The starting design is a 72-residue minibinder with two strands and two helices, set against a 4'-phosphopantetheinyl transferase from an unclassified Streptomyces. Nothing here is measured in a lab: every structure and every outcome is a computed prediction.

Target sequence: MAGPNGKPVLAGPGRPGVSVSHDGEHTVVAVAPGRRVGVDVQVPPPHVGRAMVRRCAAPYADRLYRMPAPLRHTVFTEIWTVQEACVKTDGTGIGGRPWSIDVPPHLDRGDWRNLRWRKVRDLIDVPVACAWEATP

Starting binder sequence: MKEVIIELEDGYKIVIVGASGEADLPPAEEDPEAAEIFEEPEKAGFKASPKKKKVVKRLIEAALKRFKEVEQ

Folding the sequences together gives this model.
């Protein structure tokens, strides 16, 4: 597990403690040596239809549709970035269909399976989320 | 370039960095560990233009540097 100079290397074949995401002009990187980590960045789409909200954020669809459109687009995208960060951290893509992950829109952090997730604010001006294994 | 550090309950820290466009990039670092990290995602099928690969490499370098600084 140690590198050539006796230093620890990032672990995990195919899932080191590094995650990269980019969308539009934005690029985000998370590092967490020794832990699975996932990060996602997304520019809110110009339109978020009711069908998309019902598919990807079903429990909150009515709440989202009561929001003004700019806010609804951002909040929906925040939910989706958390869902994607969790699936990336899980690494299987199987039982982690993103739309099945419950992400309450009013919470900035939470849990899913053995992962913890957080909305990352104050990094860039579009939604960013990070998820990680709670304990190695 | 901007950063966010997430401190976990056990004191472990996750470093997250972000950039919007090339003008926002940190200076190049010649960190062999960062080069190994960047090479691994590329082998696992990470595909991007040469410009996007430059951005990713610079951010990995910056994030590792910051992680080593805050790891104490």
């Amino acid at each position: 597990m140690a590198g050539p100079n006796g230093k620890p290397v990032l672990a995990g074949p195919g899932r080191p403690g590094v995650s990269v995401s980019h969308d539009g002009e934005h690029t985000v990187v998370a590092v967490a040596p020794g832990r699975r980590v996932g990060v996602d960045v997304q520019v809110p789409p110009p339109h978020v239809g009711r069908a998309m909200v019902r598919r990807c954020a079903a429990p909150y669809a009515d709440r989202l549709y009561r929001m003004p459109a700019p806010l609804r687009h951002t909040v929906f995208t925040e939910i989706w970035t958390v869902q994607e960060a969790c699936v990336k951290t899980d690494g299987t893509g199987i039982g982690g269909r993103p739309w099945s992950i419950d992400v309450p829109p009013h919470l900035d952090r939470g849990d899913w399976r053995n992962l913890r997730w957080r909305k990352v604010r104050d990094l860039i001006d579009v939604p960013v989320a990070c998820a990680w294994e709670a304990t190695p | 370039m901007k950063e966010v550090i997430i401190e976990l309950e056990d004191g472990y820290k996750i470093v997250i960095v972000g950039a919007s466009g090339e003008a926002d990039l940190p200076p190049a670092e010649e960190d062999p560990e960062a080069a190994e990290i960047f090479e691994e995602p590329e082998k696992a099928g990470f595909k991007a233009s040469p410009k996007k690969k430059k951005v990713v490499k610079r951010l990995i370098e910056a994030a590792l540097k910051r992680f080593k600084e805050v790891e104490q």

The binder's second strand pairs with a target strand, making backbone hydrogen bonds from binder V15, V17 and A19 to target V31, V29 and T27. On one side of this pairing, binder V4, I6, L8, I14 and I16 cover a largely hydrophobic surface that includes target A30, V120, L123, C130 and W132. On the other, the binder's helices rest against target L10, V18, V20, T27, V29 and V31. In the loop between the binder's strands, E9 and D10 form salt bridges with target R116 and R35. This design is the first running best.

## Mutant 1: V15L

The substitution modeled here is V15L, and it appears to leave binding unaffected. This second-strand position holds target V31 through a backbone hydrogen bond, which leucine makes just as valine does. That probably explains the tolerance. Binder Y12 loses its hydrogen bonds to the target backbone at no evident cost. The start remains the running best.

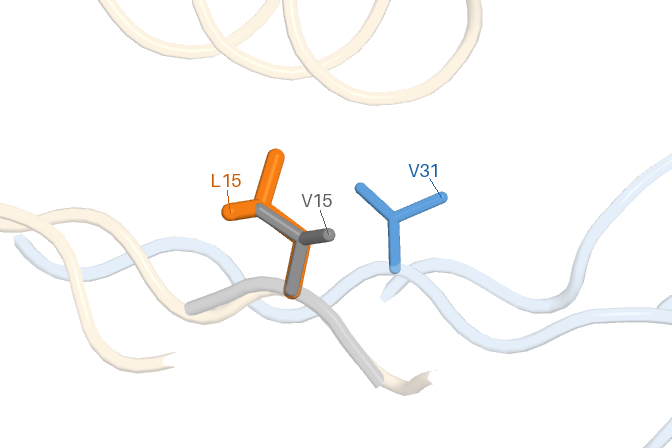
V15L beside target V31, with the old side chain gray, the new one orange and the target residue blue. Each close-up shows one of several predicted models, with close polar atoms joined by dashes; some don't hold up in repeat predictions, and the text doesn't count them.

## Mutant 2: E9D/Y12E/V55Q

For E9D/Y12E/V55Q, the prediction is essentially no change in affinity. The shorter binder D9 still reaches target R116. In the second strand, binder E12 keeps contact with target P33 but gives up the tyrosine's hydrogen bonds, while Q55 in the second helix adds hydrogen bonds to target T27 and the E25 backbone. These changes may cancel, or each may matter little. None is kept.

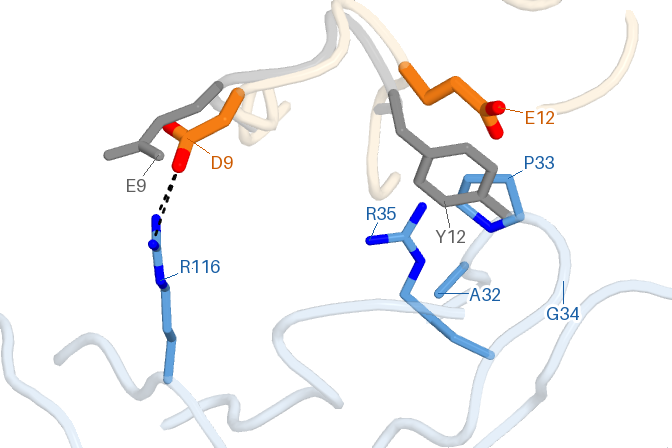
Y12E and E9D with target A32, P33, R35 and R116.

## Mutant 3: Y12D/S20L/V56Q

The Y12D/S20L/V56Q mutant is predicted to bind about as well as the running best. Binder D12 replaces aromatic packing with a salt bridge to target R35. Binder L20 lies against target H26 instead of hydrogen bonding to it, and binder Q56 stays on target V20 while adding a hydrogen bond to target H22. The exchanges seem roughly even and are not carried forward.

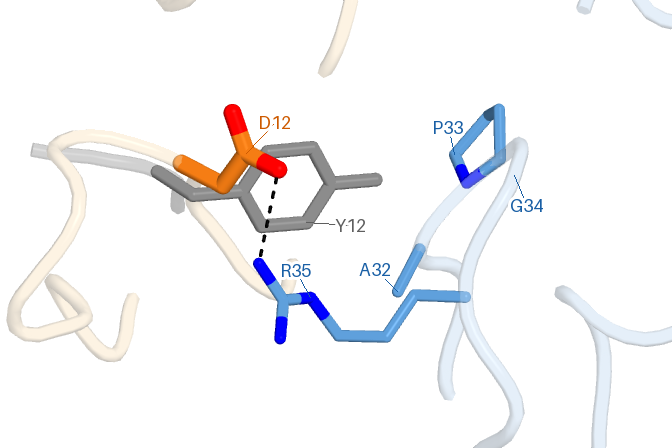
Y12D with target A32, P33, G34 and R35.

## Mutant 4: L59Y/I60E/F67H

Taken together, L59Y/I60E/F67H appear to strongly disfavor binding in the model. All three lie on the second helix. Binder L59 and I60 both touch target V29, but neither replacement does, and the binder shifts, losing contact between its V55 and target T27. Putting a charge and more polar rings against a valine-rich surface is a plausible cause, though no single substitution can be blamed. The set is dropped.

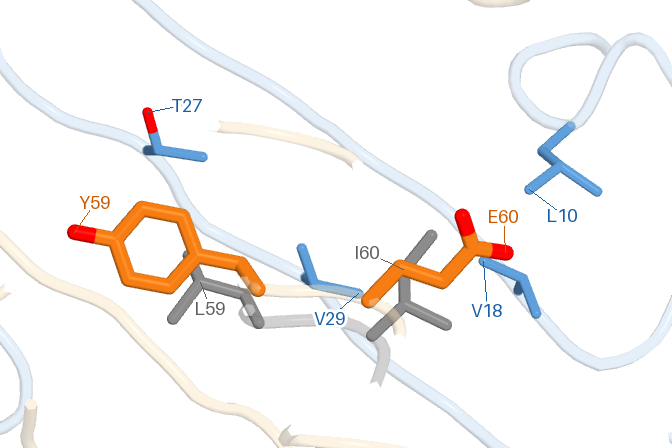
L59Y and I60E with target L10, V18, T27 and V29.

## Mutant 5: Y12W/V17T/A63M

Here the model is given Y12W/V17T/A63M, and predicted binding is greatly impaired. The binder moves, its bulky W12 meets target G3, P4, K7, G12 and P13, and its F67 leaves target P33. Binder T17 keeps the backbone bond to target V29, and binder M63 still touches target V31. Added bulk or a more polar strand residue could be responsible, but the effects cannot be separated. The start stays in place.

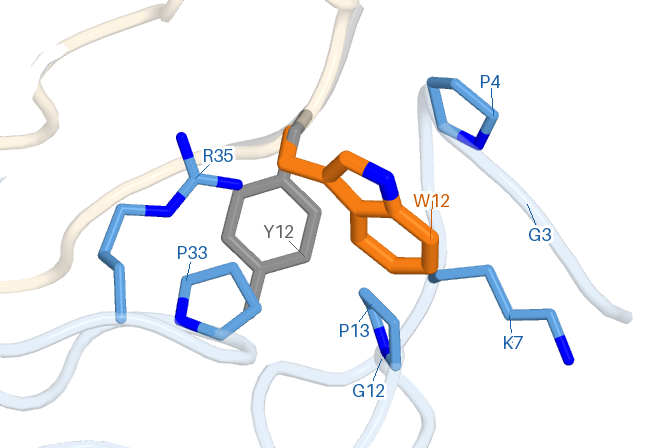
Y12W with target G3, P4, K7, G12, P13 and P33, the old binder laid onto the new pose.

## Mutant 6: V55E

The predicted outcome for V55E is about the same affinity. Binder V55 rests on target T27, whereas glutamate only grazes it, and binder F46 picks up a contact with target H22. This helix position seems able to take a charge without depending on the valine's packing. The substitution is not kept.

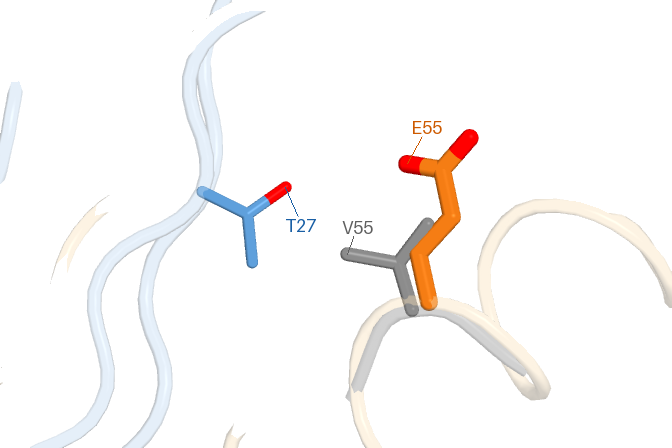
V55E beside target T27.

## Mutant 7: I60L

The I60L mutant is expected to bind about as well as the running best. Leucine keeps the contact with target V29 and also reaches target V18, which binder I37 releases. One aliphatic side chain apparently substitutes for another on this hydrophobic surface. The running best does not change.

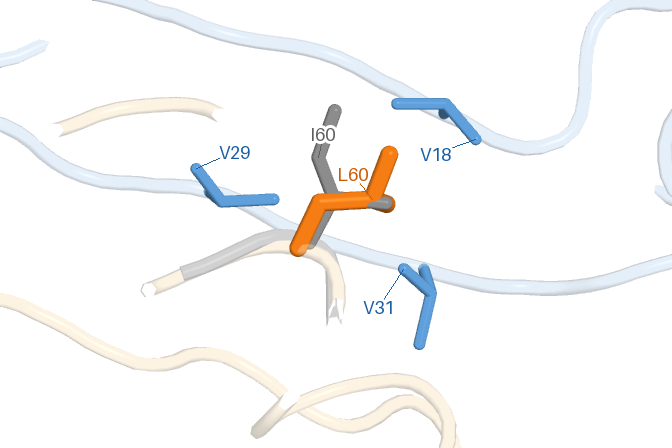
I60L with target V18, V29 and V31.

## Mutant 8: I6Y/L8E/I16S

As a group, I6Y/L8E/I16S are predicted to disfavor binding severely. In the running best, binder I6 and L8 lie against target W132, and binder I16 sits among target A30, V120 and C130. The mutant cannot be placed reliably, so its contacts are unknown. A larger ring, a charge and a small polar group probably disrupt this hydrophobic cluster, with the share of each unresolved. All are discarded.

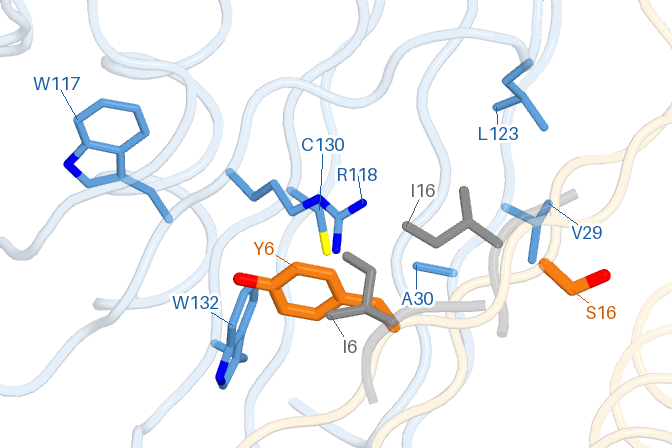
I16S and I6Y with target A30, R118, C130 and W132, the mutant laid onto the earlier design's pose.

## Mutant 9: Y12E

Modeled alone, Y12E appears to leave binding unaffected. The tyrosine's hydrogen bonds to the backbone of target A32 and P33 disappear, but glutamate still touches that proline and pairs with target R35. As with aspartate earlier, an acid seems acceptable beside this arginine. The start is still the running best.

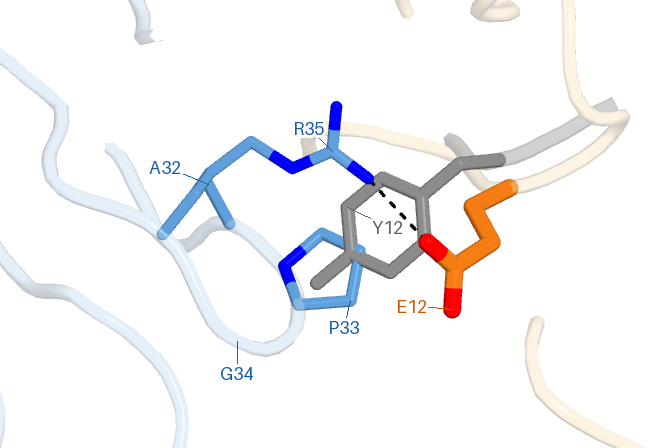
Y12E with target A32, P33, G34 and R35.

## Mutant 10: G18V

For G18V, the computed result is no real change in affinity. The second-strand glycine hardly reaches the target, while valine settles against target V28, L123 and I124. There is evidently room for a side chain, but the contacts do not explain why the extra packing brings no gain. Glycine stays.

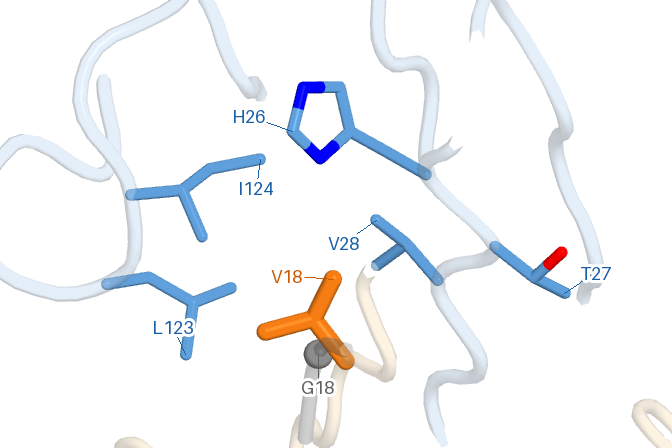
G18V with target T27, V28, L123 and I124.

## Mutant 11: E33H

The E33H mutant binds about as well as the running best in the model. Neither side chain at this first-helix position makes lasting contact with the target, which fits the result. Elsewhere, binder L64 gains contacts with target L10 and V31 without apparent benefit. The substitution is left behind.

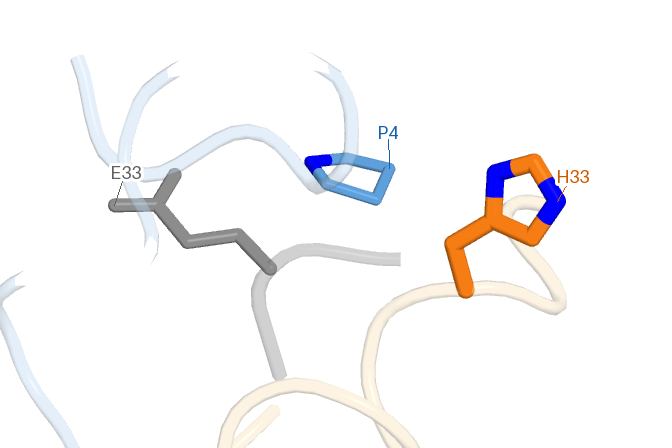
E33H with target P4, the old binder laid onto the new pose.

## Mutant 12: K52N/I60L/E71N

In combination, K52N/I60L/E71N are predicted to favor binding. The contacts of these second-helix residues do not readily explain why. Binder N52 loses the lysine's hydrogen bond to target T27 and only brushes target H22. Binder L60 makes slight contact with target V18 and V29, and position 71 has no stable partner before or after.

Elsewhere, binder A44 gains packing with target V18 and a backbone hydrogen bond to target V20, while binder Y12 loses its hydrogen bonds. I60L alone is neutral, which suggests that the other substitutions or the combination matter. All three are carried forward in the new running best.

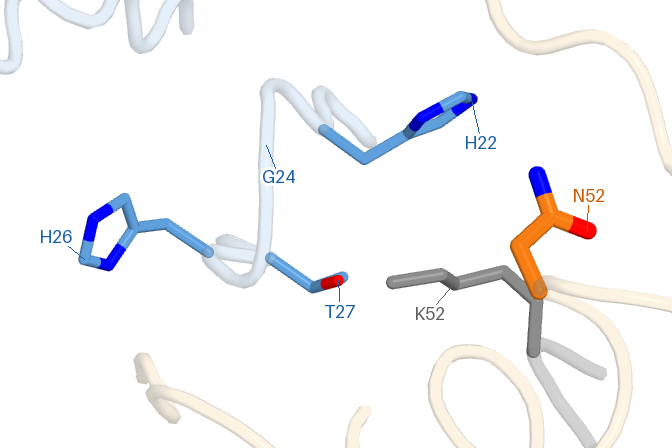
K52N with target H22, G24, H26 and T27.

## Mutant 13: K2R/Y12K/V55E

The set modeled on this new background is K2R/Y12K/V55E, and it appears to leave binding unchanged. Binder R2, K12 and E55 touch target L123, P33 and T27 respectively, as their predecessors do. Binder position 12 thus seems to accept either charge, which argues against an essential salt bridge there. None is retained.

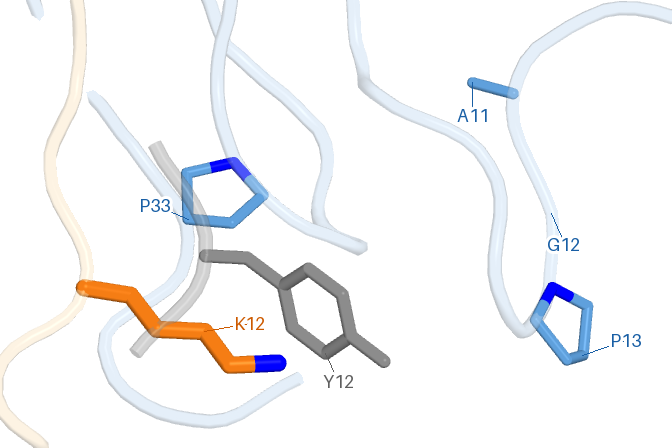
Y12K with target A11, G12, P13 and P33.

## Mutant 14: K43T

With K43T, predicted affinity stays about the same. The first-helix lysine only skims target V18, and threonine has no persistent contact. Binder A44 loses both its packing and its backbone bond with the target, so those contacts are unlikely to be the whole reason for the gain in mutant 12. Lysine stays.

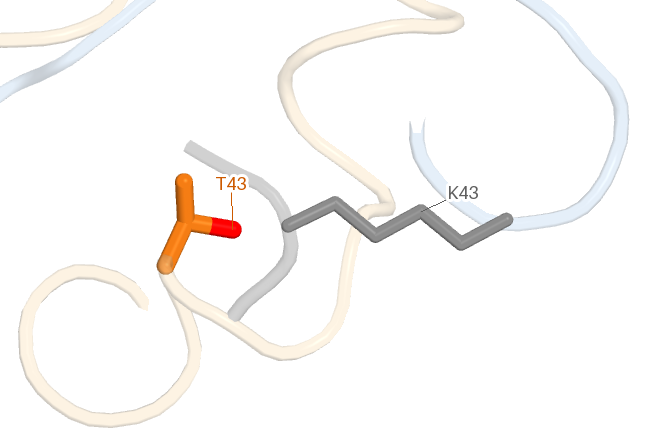
K43T, with the old binder laid onto the new pose and no target residue close enough to draw.

## Mutant 15: F46I

The F46I mutant is computed to bind about as well as the running best. Both side chains reach from a binder loop to target V20, suggesting that a hydrophobic group serves here without being aromatic. Binder I37 and A44 lose contact with target V18, while binder L59 gains target V29. The substitution is not adopted.

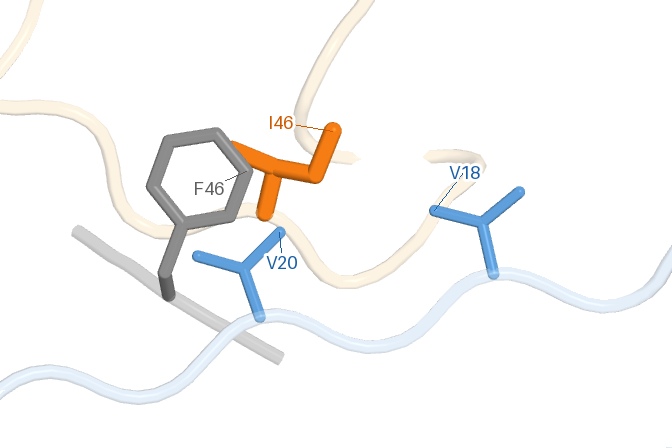
F46I with target V18 and V20.

## Mutant 16: P41L

Taken on its own, P41L appears to favor binding in the prediction. The first-helix proline has no lasting target contact, whereas leucine nestles against target P8, L10 and V18. Its neighbor, binder E40, now touches target L10 and forms a salt bridge with target R15, and binder F46 reaches target P8. Binder A44 gives up its contacts.

Leucine probably helps by covering a hydrophobic patch. Proline also lacks the backbone hydrogen used in helical bonding, so replacing it may let the helix settle. This mutant becomes the running best.

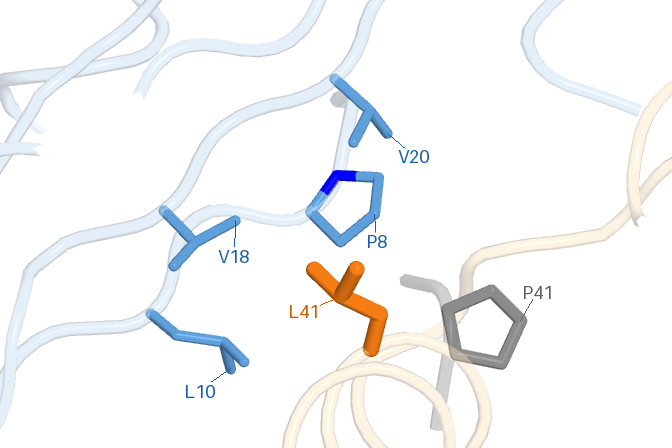
P41L with target P8, L10, V18 and V20.

## Mutant 17: A19G/I37T/L59M

When A19G/I37T/L59M is modeled, it appears to impair binding. Binder G19 keeps the backbone bond to target T27, and binder T37 still meets target V18. Binder M59 touches target T27 but no longer V29. A more flexible strand, a hydroxyl on a hydrophobic patch or poorer helix packing could each contribute. The set is rejected.

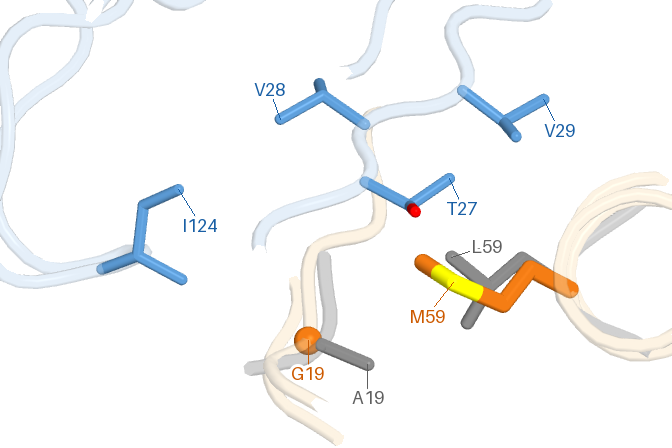
A19G and L59M with target T27, V28, V29 and I124.

## Mutant 18: E9D/P32K/F67L

The predicted outcome of E9D/P32K/F67L is no appreciable change in affinity. Binder D9 preserves the salt bridge to target R116, and binder position 32 remains without a stable contact. Binder L67 holds target V31 and A32 but misses P16 and P33, which the phenylalanine also reaches. A smaller hydrophobic residue seems sufficient here. The running best stands.

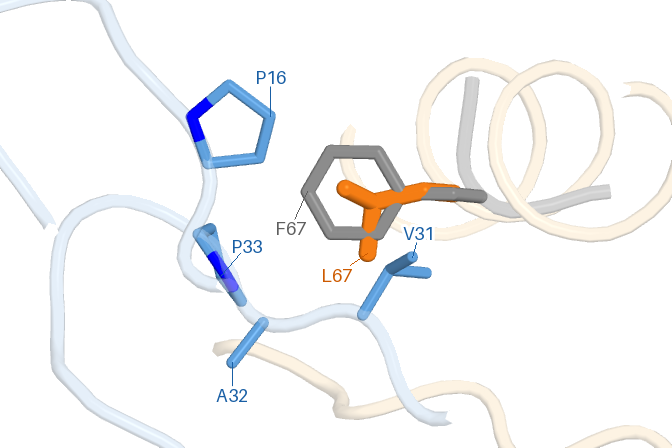
F67L with target P16, V31, A32 and P33.

## The overall best and what the target wants

The best design of the series is mutant 16, which carries P41L/K52N/I60L/E71N. It is predicted to bind far better than the start, and its interface is modeled with confidence.

Final binder sequence: MKEVIIELEDGYKIVIVGASGEADLPPAEEDPEAAEIFEELEKAGFKASPKNKKVVKRLLEAALKRFKEVNQ

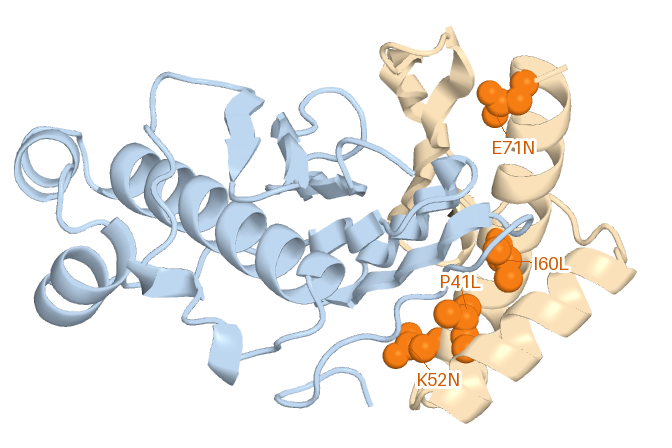
The whole final complex, with the target pale blue, the binder pale orange and side chains that differ from the start as orange spheres.

The predictions favor a binder that pairs a strand with the target, through the backbone of binder positions 15, 17 and 19, and covers the hydrophobic surfaces on both sides. On one side, aliphatic residues at binder 4, 6, 8, 14 and 16 meet the patch around target V120, C130 and W132. On the other, hydrophobic residues at binder 37, 41, 46, 59 and 67 cover the target's valines and nearby loop. Leucine at binder 41 has the clearest individual support.

At the rim, acids at binder 9, 10 and 40 pair with target R116, R35 and R15, although their necessity is untested. Binder 55 accepts polar or acidic side chains, and binder 12 accepts either charge. The substitutions at binder 52, 60 and 71 are favored only as a set.

The warnings all come from combined substitutions. The predictions favor keeping polar and charged groups out of the clusters at binder 6, 8 and 16 and at 59, 60 and 67. They also argue against added bulk at binder 12 and 63 together with threonine at 17, and against glycine at binder 19 together with threonine at 37 and methionine at 59.